A minibinder against a universal stress protein from Nitrospirota

The starting design was a 68-residue minibinder that laid its third strand along a strand of the target, a universal stress protein from Nitrospirota, and rested its second helix on the adjoining surface. All structures and binding effects were computed, and none was measured.

Target sequence: MYKRILVAFDGSRYSNKAVKEAVDLAKVSGAELLIVTAVDITDEFESQAPGLTDKMTEKAKKLLDKVTKKIAAVNIKINGEVHVGDPFDVIVNIAKRKKADLIVMGSHGRTGIVRLLMGSVAARVIGHAPCNVLIVKP

Starting design: MLSLAELRRGVKRALSTVDTTGVRVETSRDDNGNAIFDFRHKDTDVTVAAPERGIPAALELLAVLAAR

Binder Asp45, Thr47 and Ala49 formed backbone hydrogen bonds with target Lys137, Ile135 and Val133, respectively. Binder Val46, Leu61 and Leu65 covered a hydrophobic patch around target Leu134, and binder Arg68 formed salt bridges with target Glu21 and Asp24. Each variant was compared with its parent, the best design up to that point.

1. The V46I variant's predicted affinity for the target decreased sharply. In strand 3 of the parent, Val46 lay against target Leu134 and Val136, whereas the variant could not be placed reliably. Isoleucine adds only one carbon, suggesting that this site had little room to spare.

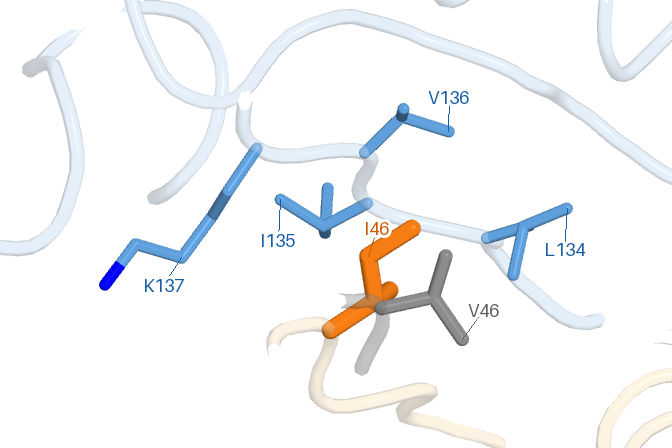
V46I on the parent's pose beside target Leu134 to Lys137, with the old side chain gray, the new one orange and target residues blue. In every panel, a dashed line is a polar contact in that particular model; the text counts only contacts that most of the models share.

2. Our calculations indicated that V48T, A50F and A58L together disfavored complex formation. In strand 3, Thr48 and Phe50 turned marginal contacts into packing against target Leu134 and Asn132, while Leu58 in helix 2 made no lasting contact. Interactions with target Lys137 were gained, but binder Gly54 lost its hydrogen bond to Asn132, Asp45 its salt bridge to Lys17, and Leu61 its contact with Leu102. The added bulk may have shifted the helix.

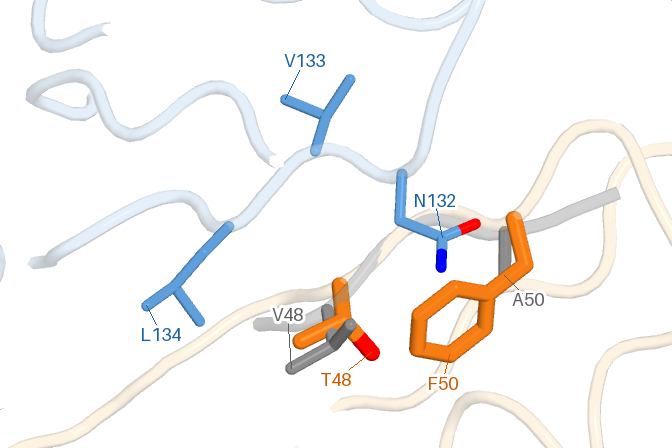
V48T and A50F near target Asn132, Val133 and Leu134.

3. Combining D30N, A49S and A50Q was a large predicted loss for binding. Asp30 in strand 1 had touched target Gly127. In strand 3, Ala49 had rested on target Ile126, and Ala50 had grazed Asn132. No dependable complex emerged; a hydroxyl beside the nonpolar Ile126 was one possible cause.

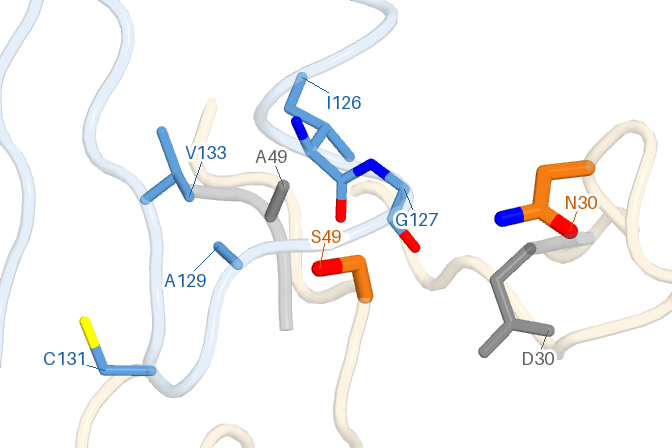
A49S and D30N on the parent's pose, near target Ile126, Gly127 and Val133.

4. With D31Q, V48S and A57G, modelled affinity fell steeply. The binder's loop residue Asp31 had contacted target His128, while Val48 and the helix 2 residue Ala57 had touched the target only lightly. The variant's position was uncertain. Serine favors strands less than valine, and glycine destabilizes helices, so the fold may have suffered.

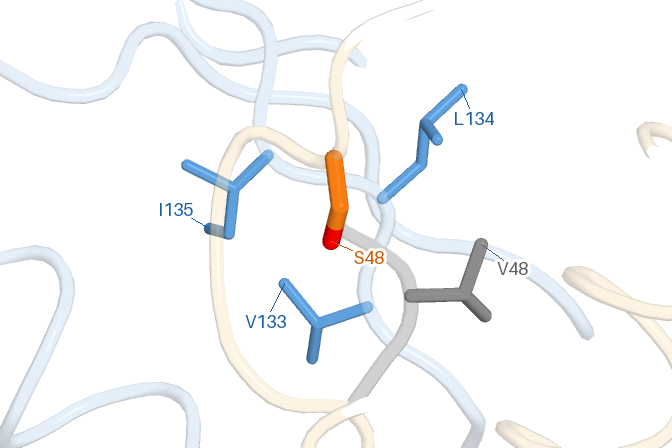
V48S on the parent's pose, beside target Val133, Leu134 and Ile135.

5. The calculations indicated that D31G, A50Q and L61R strongly disfavored association. Leu61 in helix 2 had nestled among target Tyr2, Leu25, Leu102 and Leu134, and no clear binding mode remained. Burying a charge there was a plausible cause, although the loop and strand substitutions could have contributed.

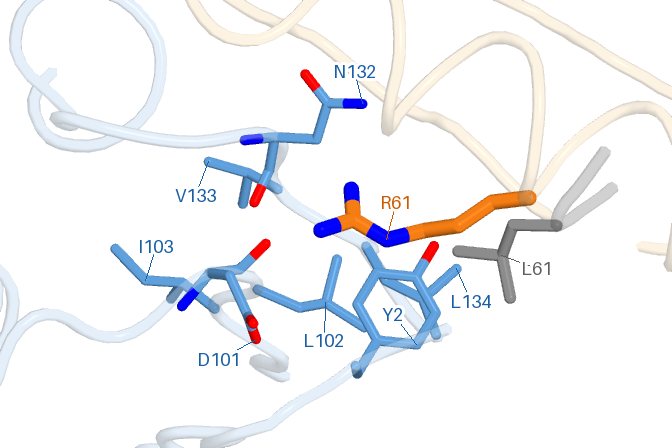
L61R on the parent's pose, near target Tyr2, Leu102 and Leu134.

6. A57E was predicted to be binding-neutral. Ala57 in helix 2 had brushed target Tyr2 and Asn132, whereas the longer glutamate lay against Tyr2. This position evidently accommodated a charge, but without clear benefit, and the parent was retained.

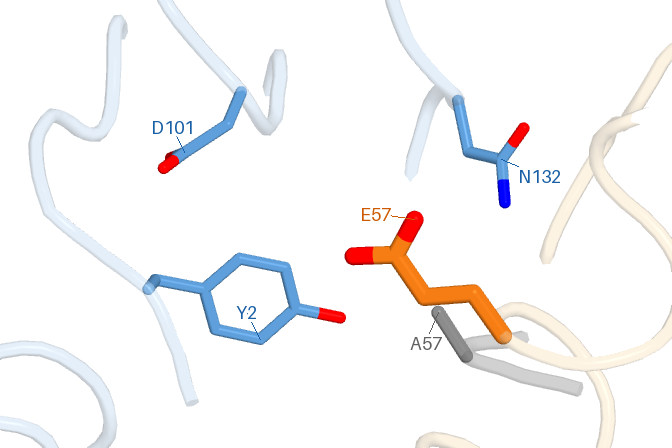
A57E near target Tyr2, Asp101 and Asn132.

7. Computed affinity dropped markedly with R53A, L61Y and R68I. Arg53 in helix 2 had only skimmed target Pro130, but the other substitutions put a bulky, hydroxyl-bearing ring in the hydrophobic patch and removed the charge that paired with target Glu21 and Asp24. Either could explain why the complex was poorly defined.

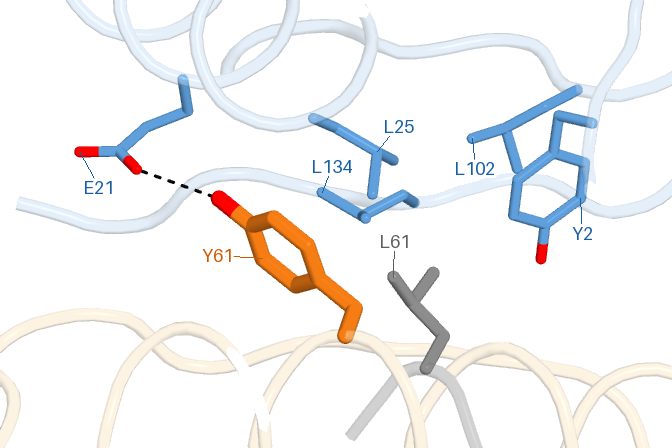
L61Y among target Tyr2, Glu21, Leu25, Leu102 and Leu134.

8. Our calculations indicated that D30M, V48P and R53K heavily disfavored the complex. The original residues had made modest contacts around target Gly127, Leu134 and Pro130, respectively, and the variant found no convincing placement. Lysine preserved the charge at 53, but proline may have distorted strand 3.

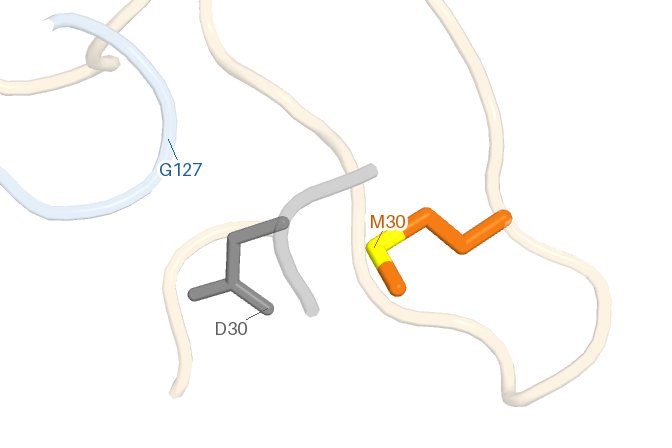
D30M on the parent's pose, beside target Gly127.

9. V46T, T47S and R68Q together were a major predicted loss for binding. Threonine brought a hydroxyl to the contact with target Leu134 and Val136, serine removed branching from the strand paired with Ile135, and glutamine could not form the terminal salt bridges. No reliable complex was obtained, and these effects could not be separated.

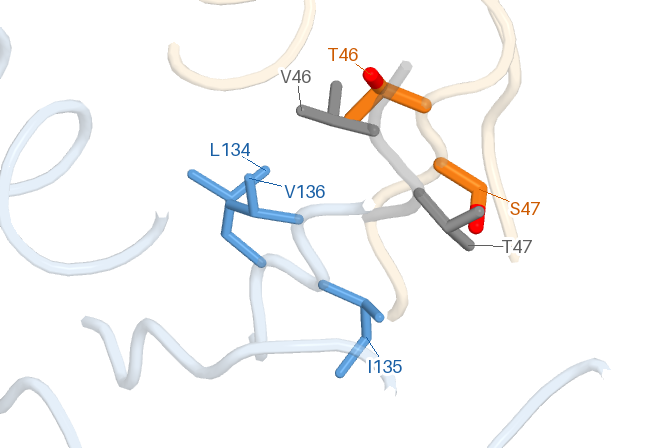
V46T and T47S on the parent's pose, along target Leu134, Ile135 and Val136.

10. The L61E variant's predicted affinity decreased greatly. Leucine's contacts with target Tyr2, Leu25, Leu102 and Leu134 gave way to an ill-defined complex. This single substitution showed the position's sensitivity, probably because a carboxylate must shed water to enter a hydrophobic site that offers little in return.

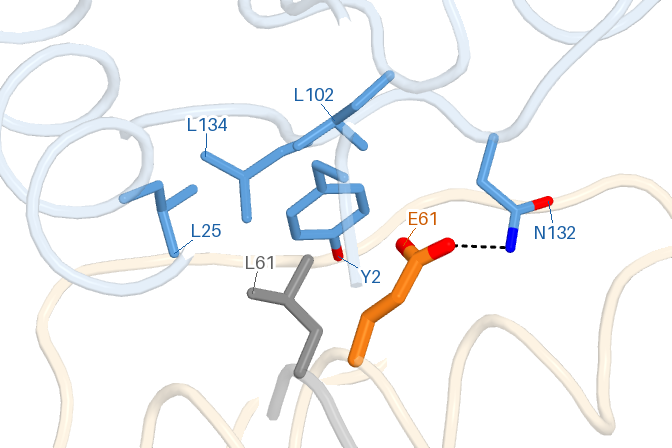
L61E near target Tyr2, Leu25, Leu102 and Leu134.

11. The calculations indicated that V48P alone strongly disfavored complex formation. Val48 had scarcely touched target Val133 and Leu134, yet the variant could not be positioned with confidence. Proline lacks an amide hydrogen and restricts the backbone, so it likely disrupted the strand between binder Thr47 and Ala49, both paired with the target.

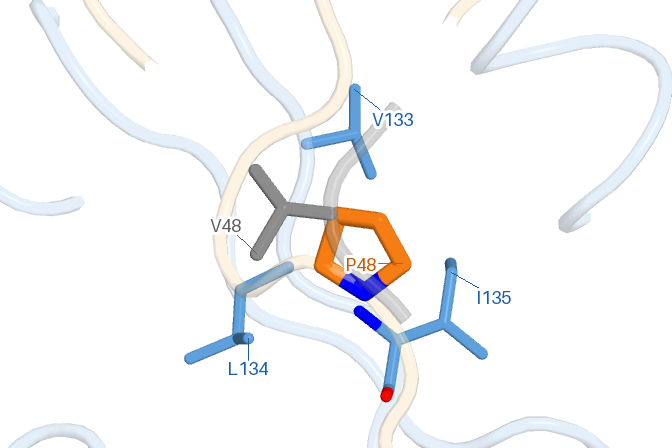
V48P on the parent's pose, beside target Val133, Leu134 and Ile135.

12. The combination of I36Q, A49G and L61R was a large computed loss for binding. Ile36 in strand 2 had grazed target Ile126, and Ala49 had rested against it. The variant, whose placement was unresolved, reduced the nonpolar surface there and again brought a charge into the Leu61 site.

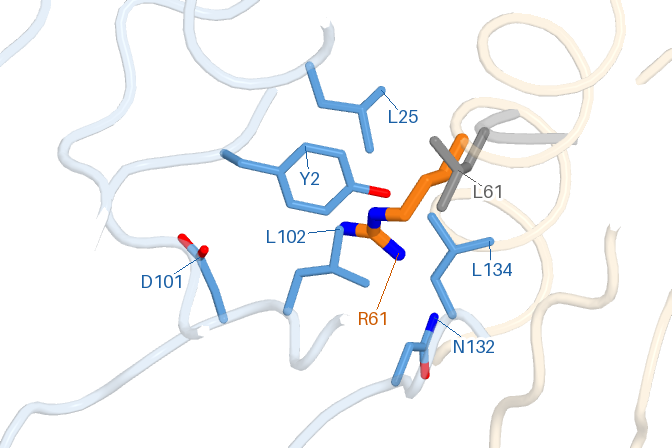
L61R on the parent's pose, near target Tyr2, Leu25, Leu102 and Leu134.

13. With V46E, R53P and L65P, predicted affinity declined sharply. Binder Val46 and Leu65 had both covered target Leu134, with Leu65 also reaching Leu25. A charge on that patch and two prolines in helix 2 were all plausible reasons why no credible complex formed.

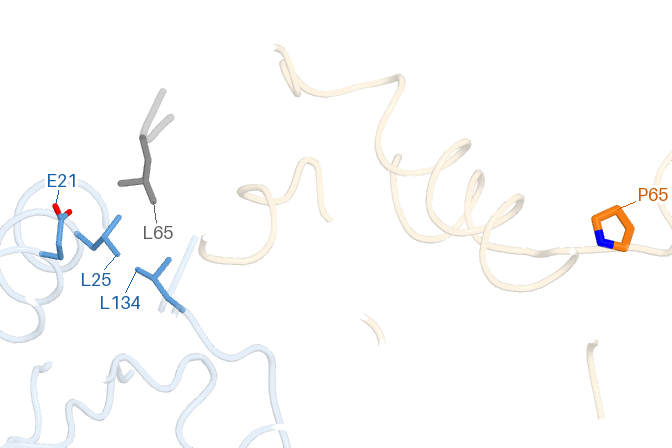
L65P on the parent's pose, near target Glu21, Leu25 and Leu134.

14. Our calculations indicated that D31R, A49T and L61Q greatly disfavored association. They reversed the loop charge beside target His128, enlarged the strand residue against Ile126, and placed an amide in the hydrophobic patch. The binding mode was indeterminate, consistent with a need for nonpolar packing at 61, although that substitution was not isolated.

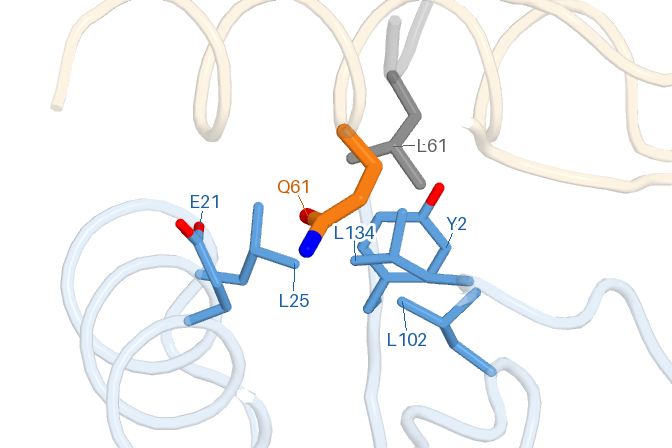
L61Q on the parent's pose, near target Tyr2, Leu25, Leu102 and Leu134.

15. N32H, V48I and A57D together were a predicted gain for binding, and this variant became the parent. Loop residue 32, previously without a stable contact, now brushed target His128. Ile48 sat more fully against target Leu134 than valine had, while Asp57 kept light contacts with Tyr2 and Asn132. No single substitution could be credited.

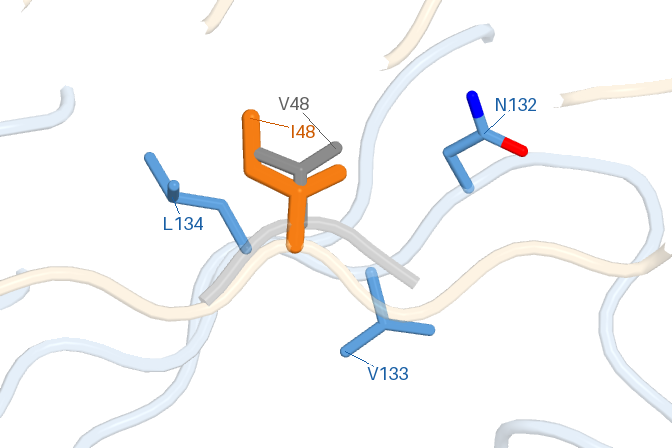
V48I beside target Asn132, Val133 and Leu134.

16. Modelled affinity fell substantially with D31Q, P51L and R68N. In the new parent, Asp31 made no persistent contact, the loop residue Pro51 grazed target Asn132, and Arg68 paired with Glu21. The variant had no trustworthy placement, perhaps because it lost both the salt bridge and a rigid residue preceding helix 2.

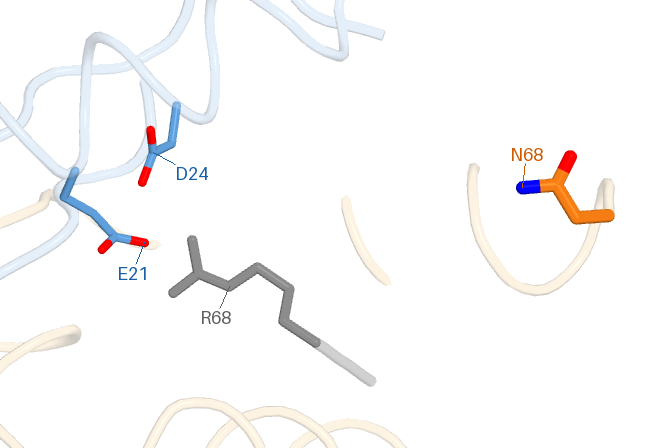
R68N on the parent's pose, near target Glu21 and Asp24.

17. The calculations indicated that D30E strongly favored complex formation, and it was carried forward. In strand 1, aspartate's contact with target Gly127 became a glancing glutamate contact with Ile126, which alone did not explain the result. Elsewhere, binder Asn34 gained a hydrogen bond to the Ile126 backbone. Target Lys137 gained a salt bridge with binder Asp38 and packing with Asp45, and lost an unfavorable approach to Arg40. A small repositioning may have produced these gains, outweighing the loss of the contacts from binder Asp45 to Lys17 and Leu61 to Leu102.

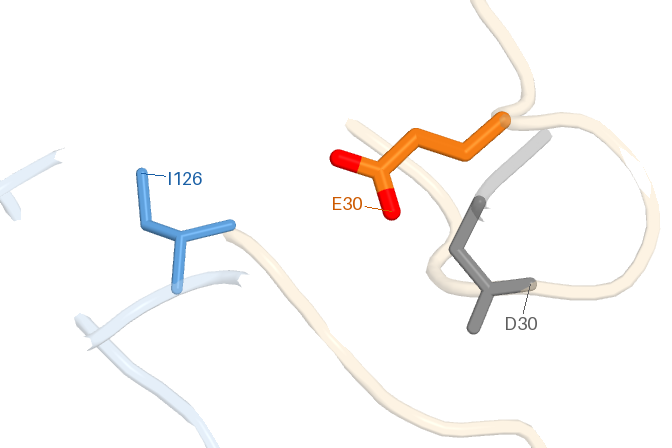
D30E beside target Ile126, with the parent superposed on the variant's pose.

18. E30K, N34D and R53E together were binding-neutral in the predictions, and the parent was kept. Lys30 grazed target Ile126 as glutamate had. Asp34 in strand 2 and Glu53 in helix 2 lost their predecessors' hydrogen bonds to the backbones of target Ile126 and Pro130. Neither those bonds nor a negative charge at 30 appeared essential, although the substitutions may have offset one another.

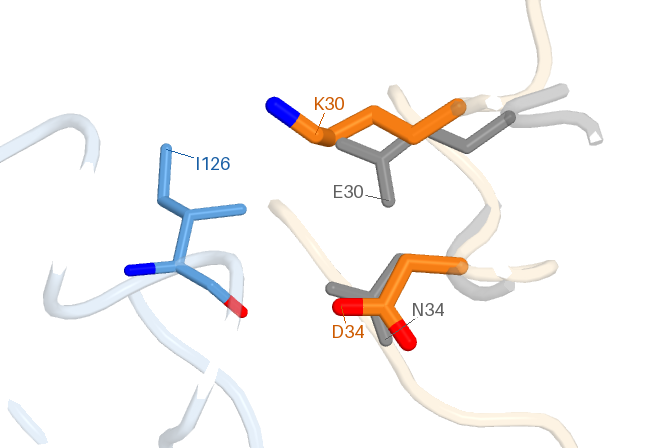
N34D and E30K beside target Ile126.

19. The I48V variant's predicted affinity was maintained, and the parent was retained. Restoring valine in strand 3 reduced the packing on target Leu134 to light contact with Val133 and Leu134. Either branched hydrophobic residue therefore seemed adequate in this background.

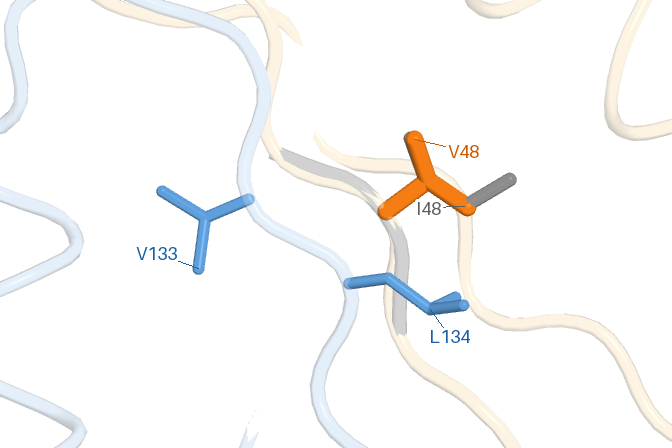
I48V beside target Val133 and Leu134.

The best design was variant 17, carrying D30E, N32H, V48I and A57D. Its interface was modelled with confidence, and its predicted binding was far better than that of the starting design.

Final design: MLSLAELRRGVKRALSTVDTTGVRVETSREDHGNAIFDFRHKDTDVTIAAPERGIPDALELLAVLAAR

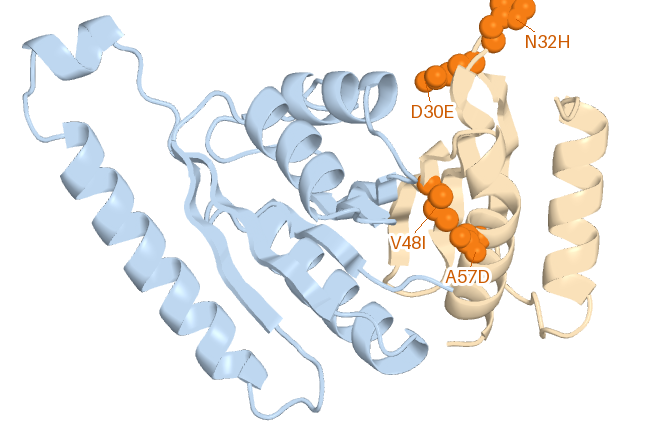
The final complex, with the target pale blue, the binder pale orange and side chains differing from the start as orange spheres.

Overall, the predictions favored a regular strand at binder positions 45 to 49, paired with target Val133, Ile135 and Lys137. They favored valine at 46, valine or isoleucine at 48, and leucine at 61 against target Tyr2 and Leu25. Alanine at 49 and arginine at 68, opposite target Ile126 and Glu21, also appeared worth keeping, although they were replaced only in combinations. At the periphery, glutamate was preferred to aspartate at 30, and binder Asp38 complemented target Lys137, while positions 53 and 57 tolerated acidic residues. The changes to avoid, according to the predictions, were extra bulk at 46, proline in the pairing strand, and charged or polar groups at 61.